Interviewer: The target is a site-specific integrase from Actinomycetota, possibly a single domain of it, and the binder is a 72-residue minibinder.

Target sequence: MADPPAQSRSRASAWTAGELRRFLAHVEGDRLFALWRLAATTGLRRGELAGLTWRSLDGARLSVDQQIIPTRGGISFGPPKSARSRRTVALDPETLDALHEHRAAQLGERAFAGDAYSERDLIFADALGAPIHPQRLTAWFAGHRKAAGIPTGTLHTLRHTAATLALTAGVPVHIVAARLGDDAKTVLSTYAHLLPQSDELAAERVAAALAG

Starting design: SEREALLAWLKQKEKGLRKDDSPEANEVKAEITELQNFLRNTDFSDKEEDEKQLQKLKDELATAMDAYKASQ

Predicted complex (target, then binder):
Amino acid sequence: MADPPAQSRSRASAWTAGELRRFLAHVEGDRLFALWRLAATTGLRRGELAGLTWRSLDGARLSVDQQIIPTRGGISFGPPKSARSRRTVALDPETLDALHEHRAAQLGERAFAGDAYSERDLIFADALGAPIHPQRLTAWFAGHRKAAGIPTGTLHTLRHTAATLALTAGVPVHIVAARLGDDAKTVLSTYAHLLPQSDELAAERVAAALAG
Amino acid sequence: SEREALLAWLKQKEKGLRKDDSPEANEVKAEITELQNFLRNTDFSDKEEDEKQLQKLKDELATAMDAYKASQ
């Protein structure tokens, strides 16, 4: 290929690790920092992030068992998009720490709001404990991205970045697919350009295994 | 406790404002500091009076935060 596409939709849709670090550093003081970090490290979808409850967090494992669906005049809770979308993902220690710090601050927000606070067990709620409309997450992300000086990307870009970073780190495609709640064929076709493409490497790996 | 939760929340708010030197942001920071000092130094031995002061400081912070939000 003489010229790569002008930052193809796939490449323009995923950030480098450096861009992601810049974004996360920029939003470190944001009320929803844990949400942005969780999106970037797990690739959860917008509605899945908005629908998370504390009961779904067990140690360092987080279960995706519902999502928020926009409705006329509000939102509703529904099941994950598909059977494959219902999944449990492991969290790295820094992401877990961010969630614990978020919880501590959320309890203070509840104490500040008093009787006005709505008790819904949501990990990510507004200042009064109500569900966050997923379109607000999209708008807030865009504002933070622009303020961080990153020219392109949407909230879905964090999911593409999570997938890209996992694949380039050598995580097998089927594991990345399970973590994303996506079809392995879809992940393979979307991210094929990131996968090892050497018959010689395969030969080396088999030979190394036999050498012990 | 409520005291520990409020202090954790105030720390998060303060962190979110540390690069903003606007007059409105500085007023929010001042109200955060005042409430933090109250929470750190009171033992609520006069519960009724201390709760009244707590509520007053919460209201002042809320007013400053509203002004900051309107300025954005």
């Amino acid at each position: 290929m003489a010229d790569p596409p002008a930052q193809s939709r796939s490449r323009a849709s995923a950030w480098t690790a450096g861009e992601l670090r810049r974004f996360l550093a920029h939003v470190e003081g944001d009320r929803l920092f844990a949400l942005w970090r969780l999106a970037a490290t797990t690739g959860l979808r917008r509605g899945e992030l908005a629908g998370l409850t504390w009961r779904s967090l067990d140690g360092a494992r987080l279960s995706v068992d519902q999502q928020i669906i926009p409705t006329r005049g509000g939102i509703s809770f529904g099941p994950p998009k598909s059977a494959r979308s219902r999944r449990t993902v492991a969290l790295d220690p820094e992401t877990l720490d961010a969630l614990h710090e978020h919880r501590a601050a959320q309890l203070g927000e509840r104490a500040f709001a008093g009787d006005a606070y709505s008790e819904r067990d949501l990990i990510f709620a507004d200042a009064l404990g109500a569900p966050i409309h997923p379109q607000r997450l999209t708008a807030w992300f865009a504002g933070h991205r622009k303020a961080a000086g990153i020219p392109t990307g949407t909230l879905h870009t964090l999911r593409h970045t999570a997938a890209t970073l996992a694949l380039t780190a050598g995580v097998p495609v089927h594991i990345v697919a399970a973590r994303l709640g996506d079809d392995a064929k879809t992940v393979l076709s979307t991210y094929a350009h990131l996968l090892p493409q050497s018959d010689e490497l395969a030969a080396e790996r088999v030979a190394a295994a036999l050498a012990g | 406790s409520e005291r520990e939760a409020l202090l954790a929340w105030l720390k998060q708010k303060e962190k979110g404002l540390r690069k903003d030197d606007s007059p409105e942001a500085n007023e929010v920071k001042a109200e955060i500091t005042e409430l933090q000092n109250f929470l750190r130094n009171t033992d609520f031995s006069d519960k009724e009076e201390d709760e009244k002061q707590l509520q007053k400081l919460k209201d002042e912070l809320a007013t400053a935060m509203d002004a900051y939000k309107a300025s954005q």

How does the binder sit?

Designer: Every structure and outcome here is a model's prediction, likely but unverified. The binder's first helix lies along a target helix: Glu2 touches target Ala111, Ala5 touches Leu107, Leu6 touches Ala111 and Phe112, Ala8 touches Ala104, and Gln12 touches Ala105. Binder Trp9 spans target Ala105, Gly108, Glu109 and Phe112, while binder Lys15 reaches a target loop at Glu28 and Gly29. From the binder's third helix, Lys58, Leu61 and Met65 gather around target Phe112.

Interviewer: Call the best design so far the reference. The first round is A5I/L61F, at residues touching target Leu107 and Phe112. True or false: it binds less well than the reference.

Designer: True, by prediction. Both new residues keep those partners, but binder Ala8, Gln12 and Lys15 lose contacts. The added bulk may tilt the first helix away.

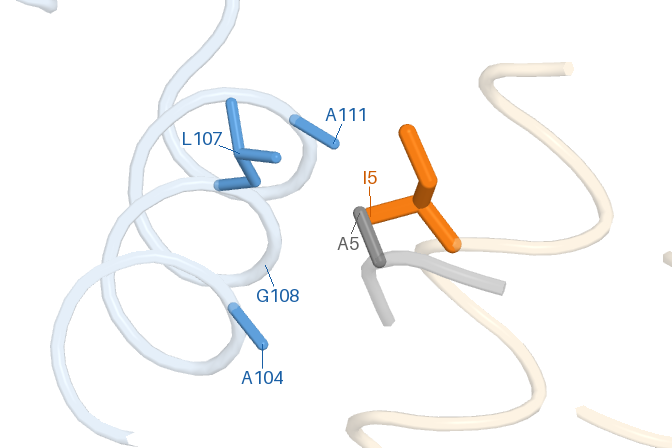
A5I near target Ala104, Leu107, Gly108 and Ala111, with the old side chain gray, the new one orange and target residues blue. Dashes in these pictures mark polar contacts in a single prediction; the description keeps to bonds found in a majority of the models.

Interviewer: A67E changes a third-helix residue with no steady target contact. Is it expected to enhance or reduce affinity?

Designer: It is expected to reduce it. Glu67 also stays off the target, yet the first helix loses contacts with target Ala104 and Ala105. No direct interaction explains that.

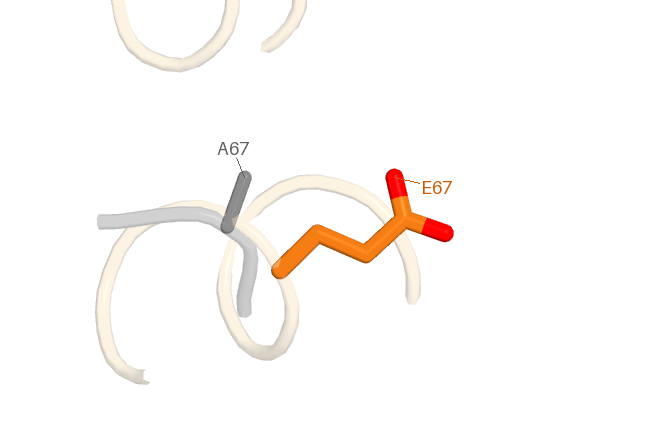
A67E, with no target residue close enough to draw.

Interviewer: K15I replaces the lysine that forms a salt bridge with target Glu28. How does it compare with the reference?

Designer: It is predicted to bind worse. Isoleucine only grazes target Gly29, and probably has neither the reach nor the polar tip to engage Glu28.

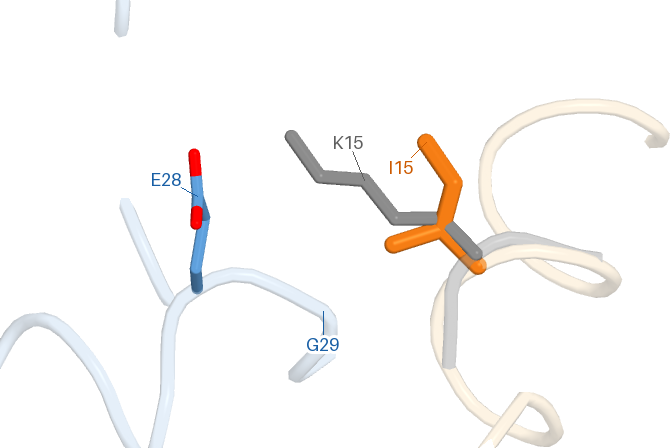
K15I beside target Glu28 and Gly29.

Interviewer: A5S/L6Y changes residues resting on target Leu107, Ala111 and Phe112. Enhancing, neutral or detrimental?

Designer: Strongly detrimental in the model, which finds no reliable placement for the binder. Both replacements bring hydroxyls to a nonpolar patch, and tyrosine adds bulk, but either could be responsible.

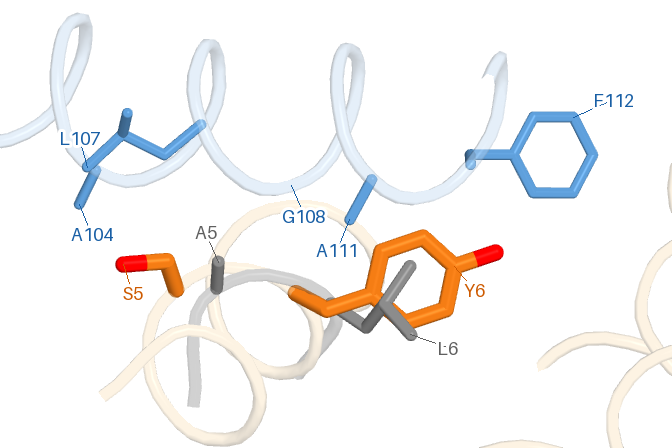
A5S/L6Y laid onto the reference pose, near target Leu107, Ala111 and Phe112.

Interviewer: W9M replaces the ring spanning target Ala105 to Phe112. In deciding what to keep, should we expect worse binding?

Designer: Yes, far worse is predicted, and the binding position becomes uncertain. Target Gly108 has no side chain, leaving a flat spot that a ring probably covers better than flexible methionine.

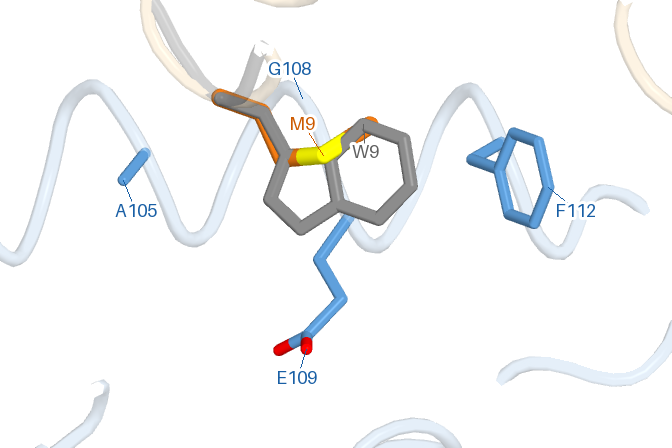
W9M laid onto the reference pose, near target Ala105, Gly108, Glu109 and Phe112.

Interviewer: L6Q/Q12E alters contacts with target Ala111, Phe112 and Ala105. True or false: it falls short of the reference.

Designer: True, predicted binding is much weaker, with no dependable pose. Gln6 makes a greasy contact polar, and Glu12 may repel target Glu109. Their effects cannot be separated.

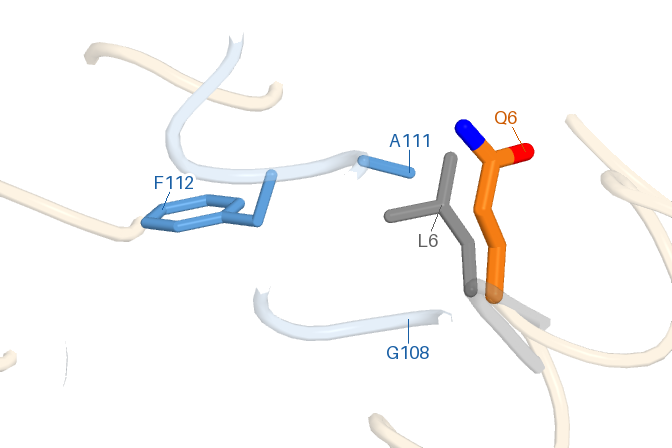
L6Q laid onto the reference pose, near target Gly108, Ala111 and Phe112.

Interviewer: E2M changes the residue against target Ala111. Should affinity rise or fall?

Designer: It is expected to fall. Methionine hardly reaches Ala111, so its greasiness seems to buy nothing at this end of the helix.

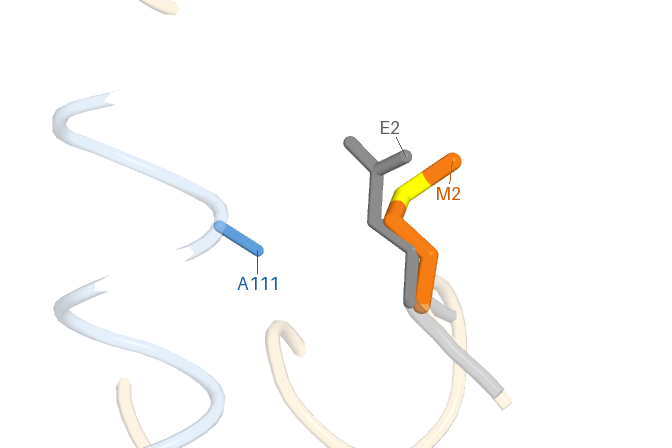
E2M beside target Ala111.

Interviewer: With A8S, where alanine meets target Ala104, how does binding compare?

Designer: It is modelled as worse. Serine loses that contact, and binder Trp9, Gln12 and Lys15 each lose one too. A small nonpolar face probably seats the helix better, and serine is also a poorer helix former.

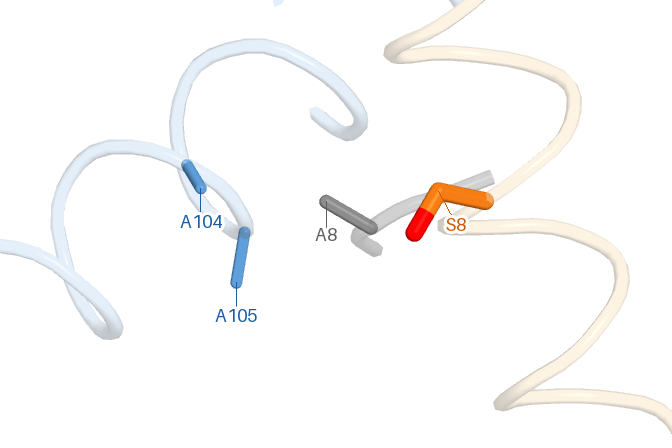
A8S near target Ala104 and Ala105.

Interviewer: How would you classify A5L, at the alanine touching target Leu107?

Designer: Detrimental, in the prediction. Leucine still meets Leu107, but contacts with target Ala104 and Ala105 disappear. This echoes the Ile5 variant and suggests there is little spare room.

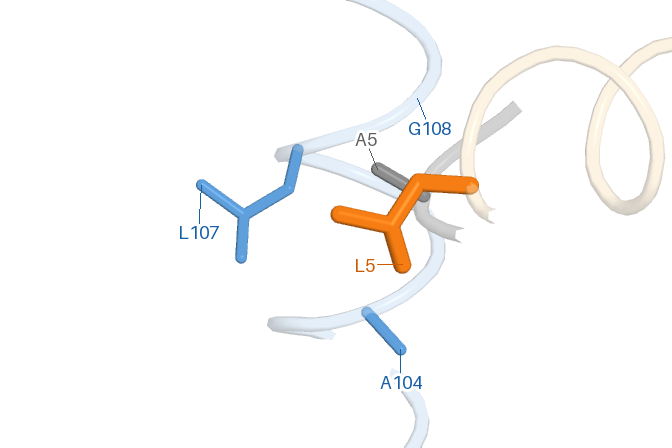
A5L near target Ala104, Leu107 and Gly108.

Interviewer: K15Y replaces the lysine paired with target Glu28. Should it bind worse?

Designer: No, it is expected to bind about the same, and the reference stays. Tyrosine lies against target Glu28 and Gly29 and hydrogen-bonds to Glu28, which may stand in for the salt bridge. Binder Ala8 loses its contact.

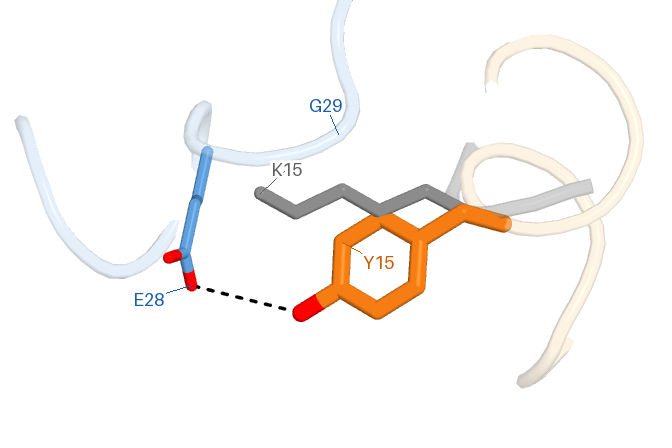
K15Y beside target Glu28 and Gly29.

Interviewer: L6F/M65F changes two residues that touch target Phe112. True or false: binding is weaker.

Designer: True, and by a wide predicted margin, leaving no trustworthy pose. Two more rings may overcrowd Phe112, though neither is tried alone.

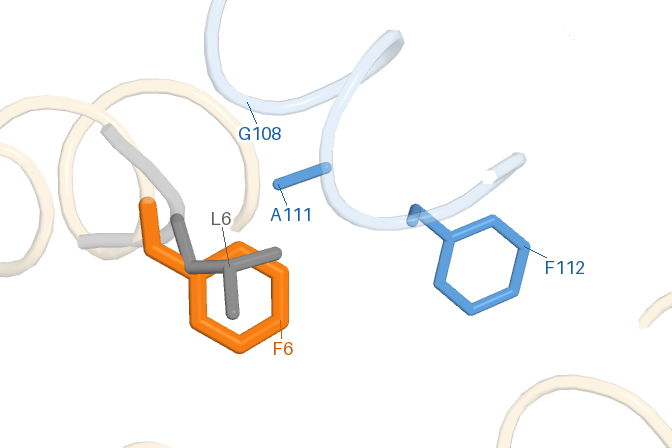
L6F near target Gly108, Ala111 and Phe112.

Interviewer: In L61M/A62L, the old leucine rests on target Phe112 and the alanine just brushes it. Enhancing or reducing?

Designer: Expected to be reducing. Both new residues contact Phe112, as does binder Leu35, but Glu2, Ala8 and Gln12 lose their partners. Extra packing here seems to unseat the first helix.

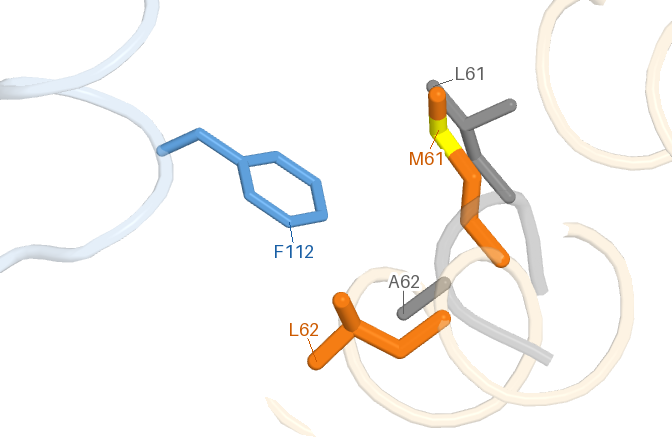
L61M/A62L around target Phe112.

Interviewer: Q12R replaces the glutamine touching target Ala105. How does it compare?

Designer: It is predicted to bind better and becomes the reference. Arginine keeps Ala105, forms a salt bridge with target Glu109, and lies against target Arg31, hydrogen-bonding to its backbone. Those gains apparently outweigh having two positive charges close together.

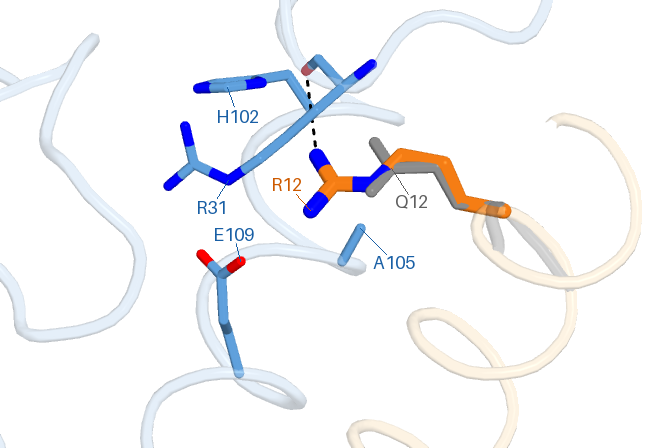
Q12R among target Arg31, His102, Ala105 and Glu109.

Interviewer: On that background, how would you classify K15Q, at the lysine contacting target Glu28 and Gly29?

Designer: Highly detrimental, as modelled. Glutamine makes no steady contact, binder Glu2 and Ala8 lose theirs, and Arg12 loses its backbone hydrogen bond. Polarity alone seems insufficient without the reach of lysine or tyrosine.

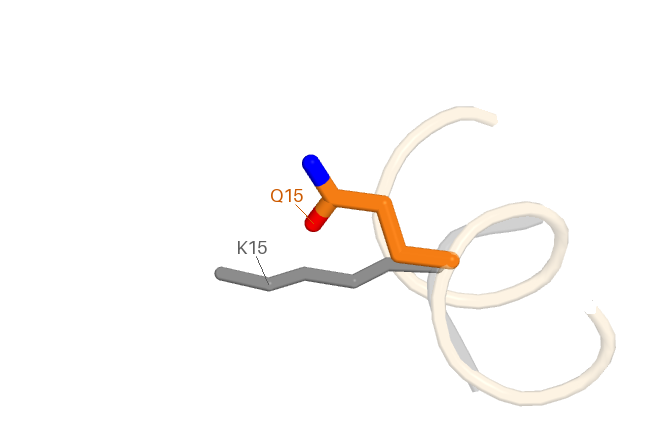
K15Q, with the old binder laid onto the new pose and no target residue close enough to draw.

Interviewer: W9Y/K13L changes the ring over target Gly108 and a lysine with no steady target contact. Should we expect worse binding?

Designer: No, it should bind better by prediction, so both replacements join Arg12 in the reference. Tyrosine keeps target Gly108, Glu109 and Phe112 but not Ala105, Leu13 stays off the target, and Arg12 loses its backbone hydrogen bond. The contacts don't explain the gain, and neither replacement can take sole credit.

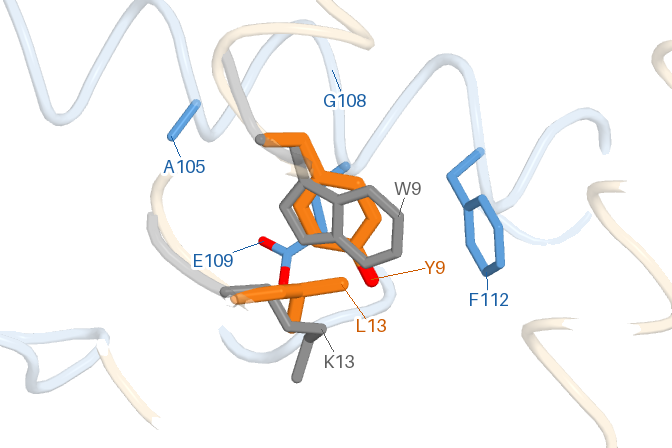
W9Y/K13L near target Ala105, Gly108, Glu109 and Phe112.

Interviewer: A8T/K58D changes the alanine on target Ala104 and the lysine that touches target Phe112 and hydrogen-bonds to the Ala111 backbone. True or false: it binds less well.

Designer: True, far less well in the model, which cannot place it with confidence. Aspartate cannot donate that hydrogen bond, and branched threonine may fit poorly against Ala104. Either could matter.

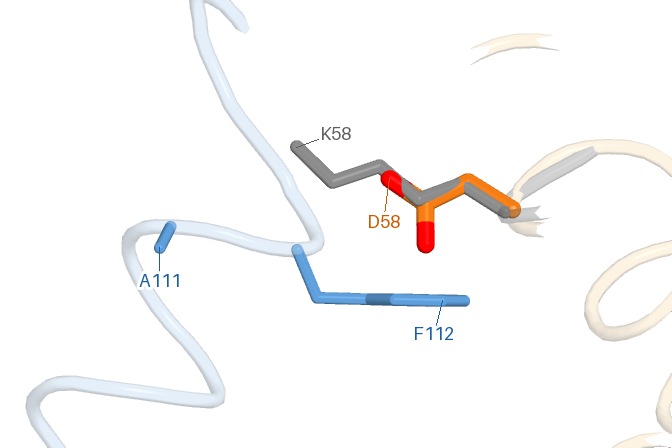
K58D laid onto the reference pose, near target Ala111 and Phe112.

Interviewer: A8L/R12H replaces that same alanine and the arginine bridging to target Glu109. Enhancing or reducing?

Designer: Expected to be sharply reducing. Neither new residue holds a contact, and binder Lys15 lets go of the target loop. Leucine may prop the helix away, while shorter, mostly neutral histidine is a poor salt-bridge partner.

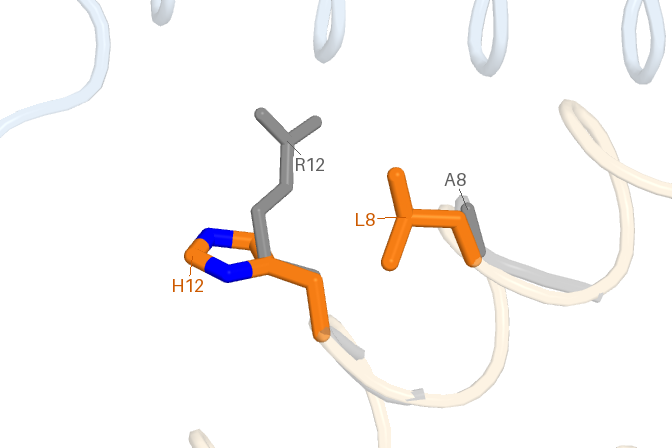
A8L/R12H, with the old binder laid onto the new pose and no target residue close enough to draw.

Interviewer: L10A trims a first-helix residue with no steady target contact. How does it compare?

Designer: Predicted binding is comparable, so it is not carried forward. Ala10 stays off the target too, which probably explains the tolerance, though binder Leu6 gains a contact with target Gly108.

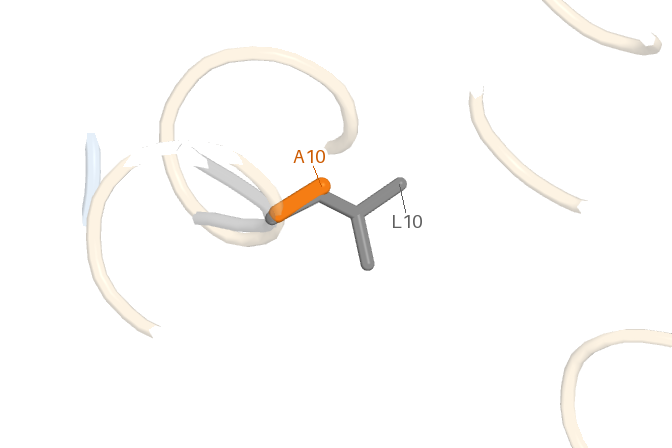
L10A, with no target residue close enough to draw.

Interviewer: Which design is best overall?

Designer: The one carrying W9Y/Q12R/K13L. It is predicted to bind far better than the start, with a confidently modelled interface.

Final design: SEREALLAYLKRLEKGLRKDDSPEANEVKAEITELQNFLRNTDFSDKEEDEKQLQKLKDELATAMDAYKASQ

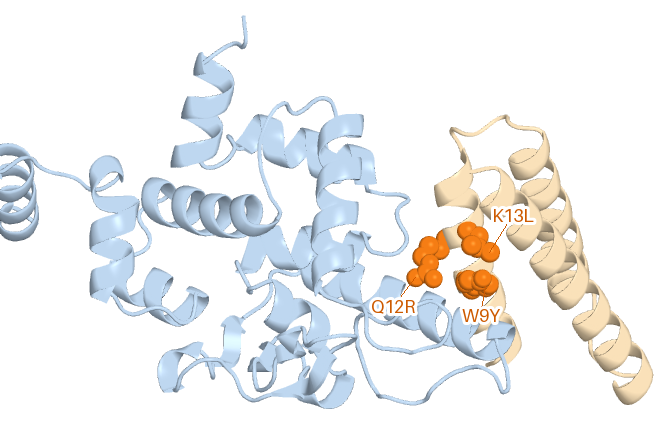
The final complex, with the target pale blue, the binder pale orange and the side chains that differ from the start as orange spheres.

Interviewer: What does this target want from a binder?

Designer: The predictions favor a helix lying close along the target's, with alanines at binder positions 5 and 8 facing target Leu107 and Ala104, and an aromatic ring at 9 over Gly108. Around target Ala111 and Phe112, they favor keeping binder Glu2, Leu6, Lys58, Leu61, Ala62 and Met65, although most of these are only changed in pairs. Long, positive side chains suit the acidic sites: binder Arg12 for target Glu109 and Lys15 for Glu28, where tyrosine does about as well on the starting design.

They disfavor extra bulk at 5 or around Phe112, polar replacements at 6 or 8, losing the ring at 9, and shorter side chains at 12 or 15. A contact gained in one place is a poor trade if the first helix lifts away from target Ala104 and Ala105.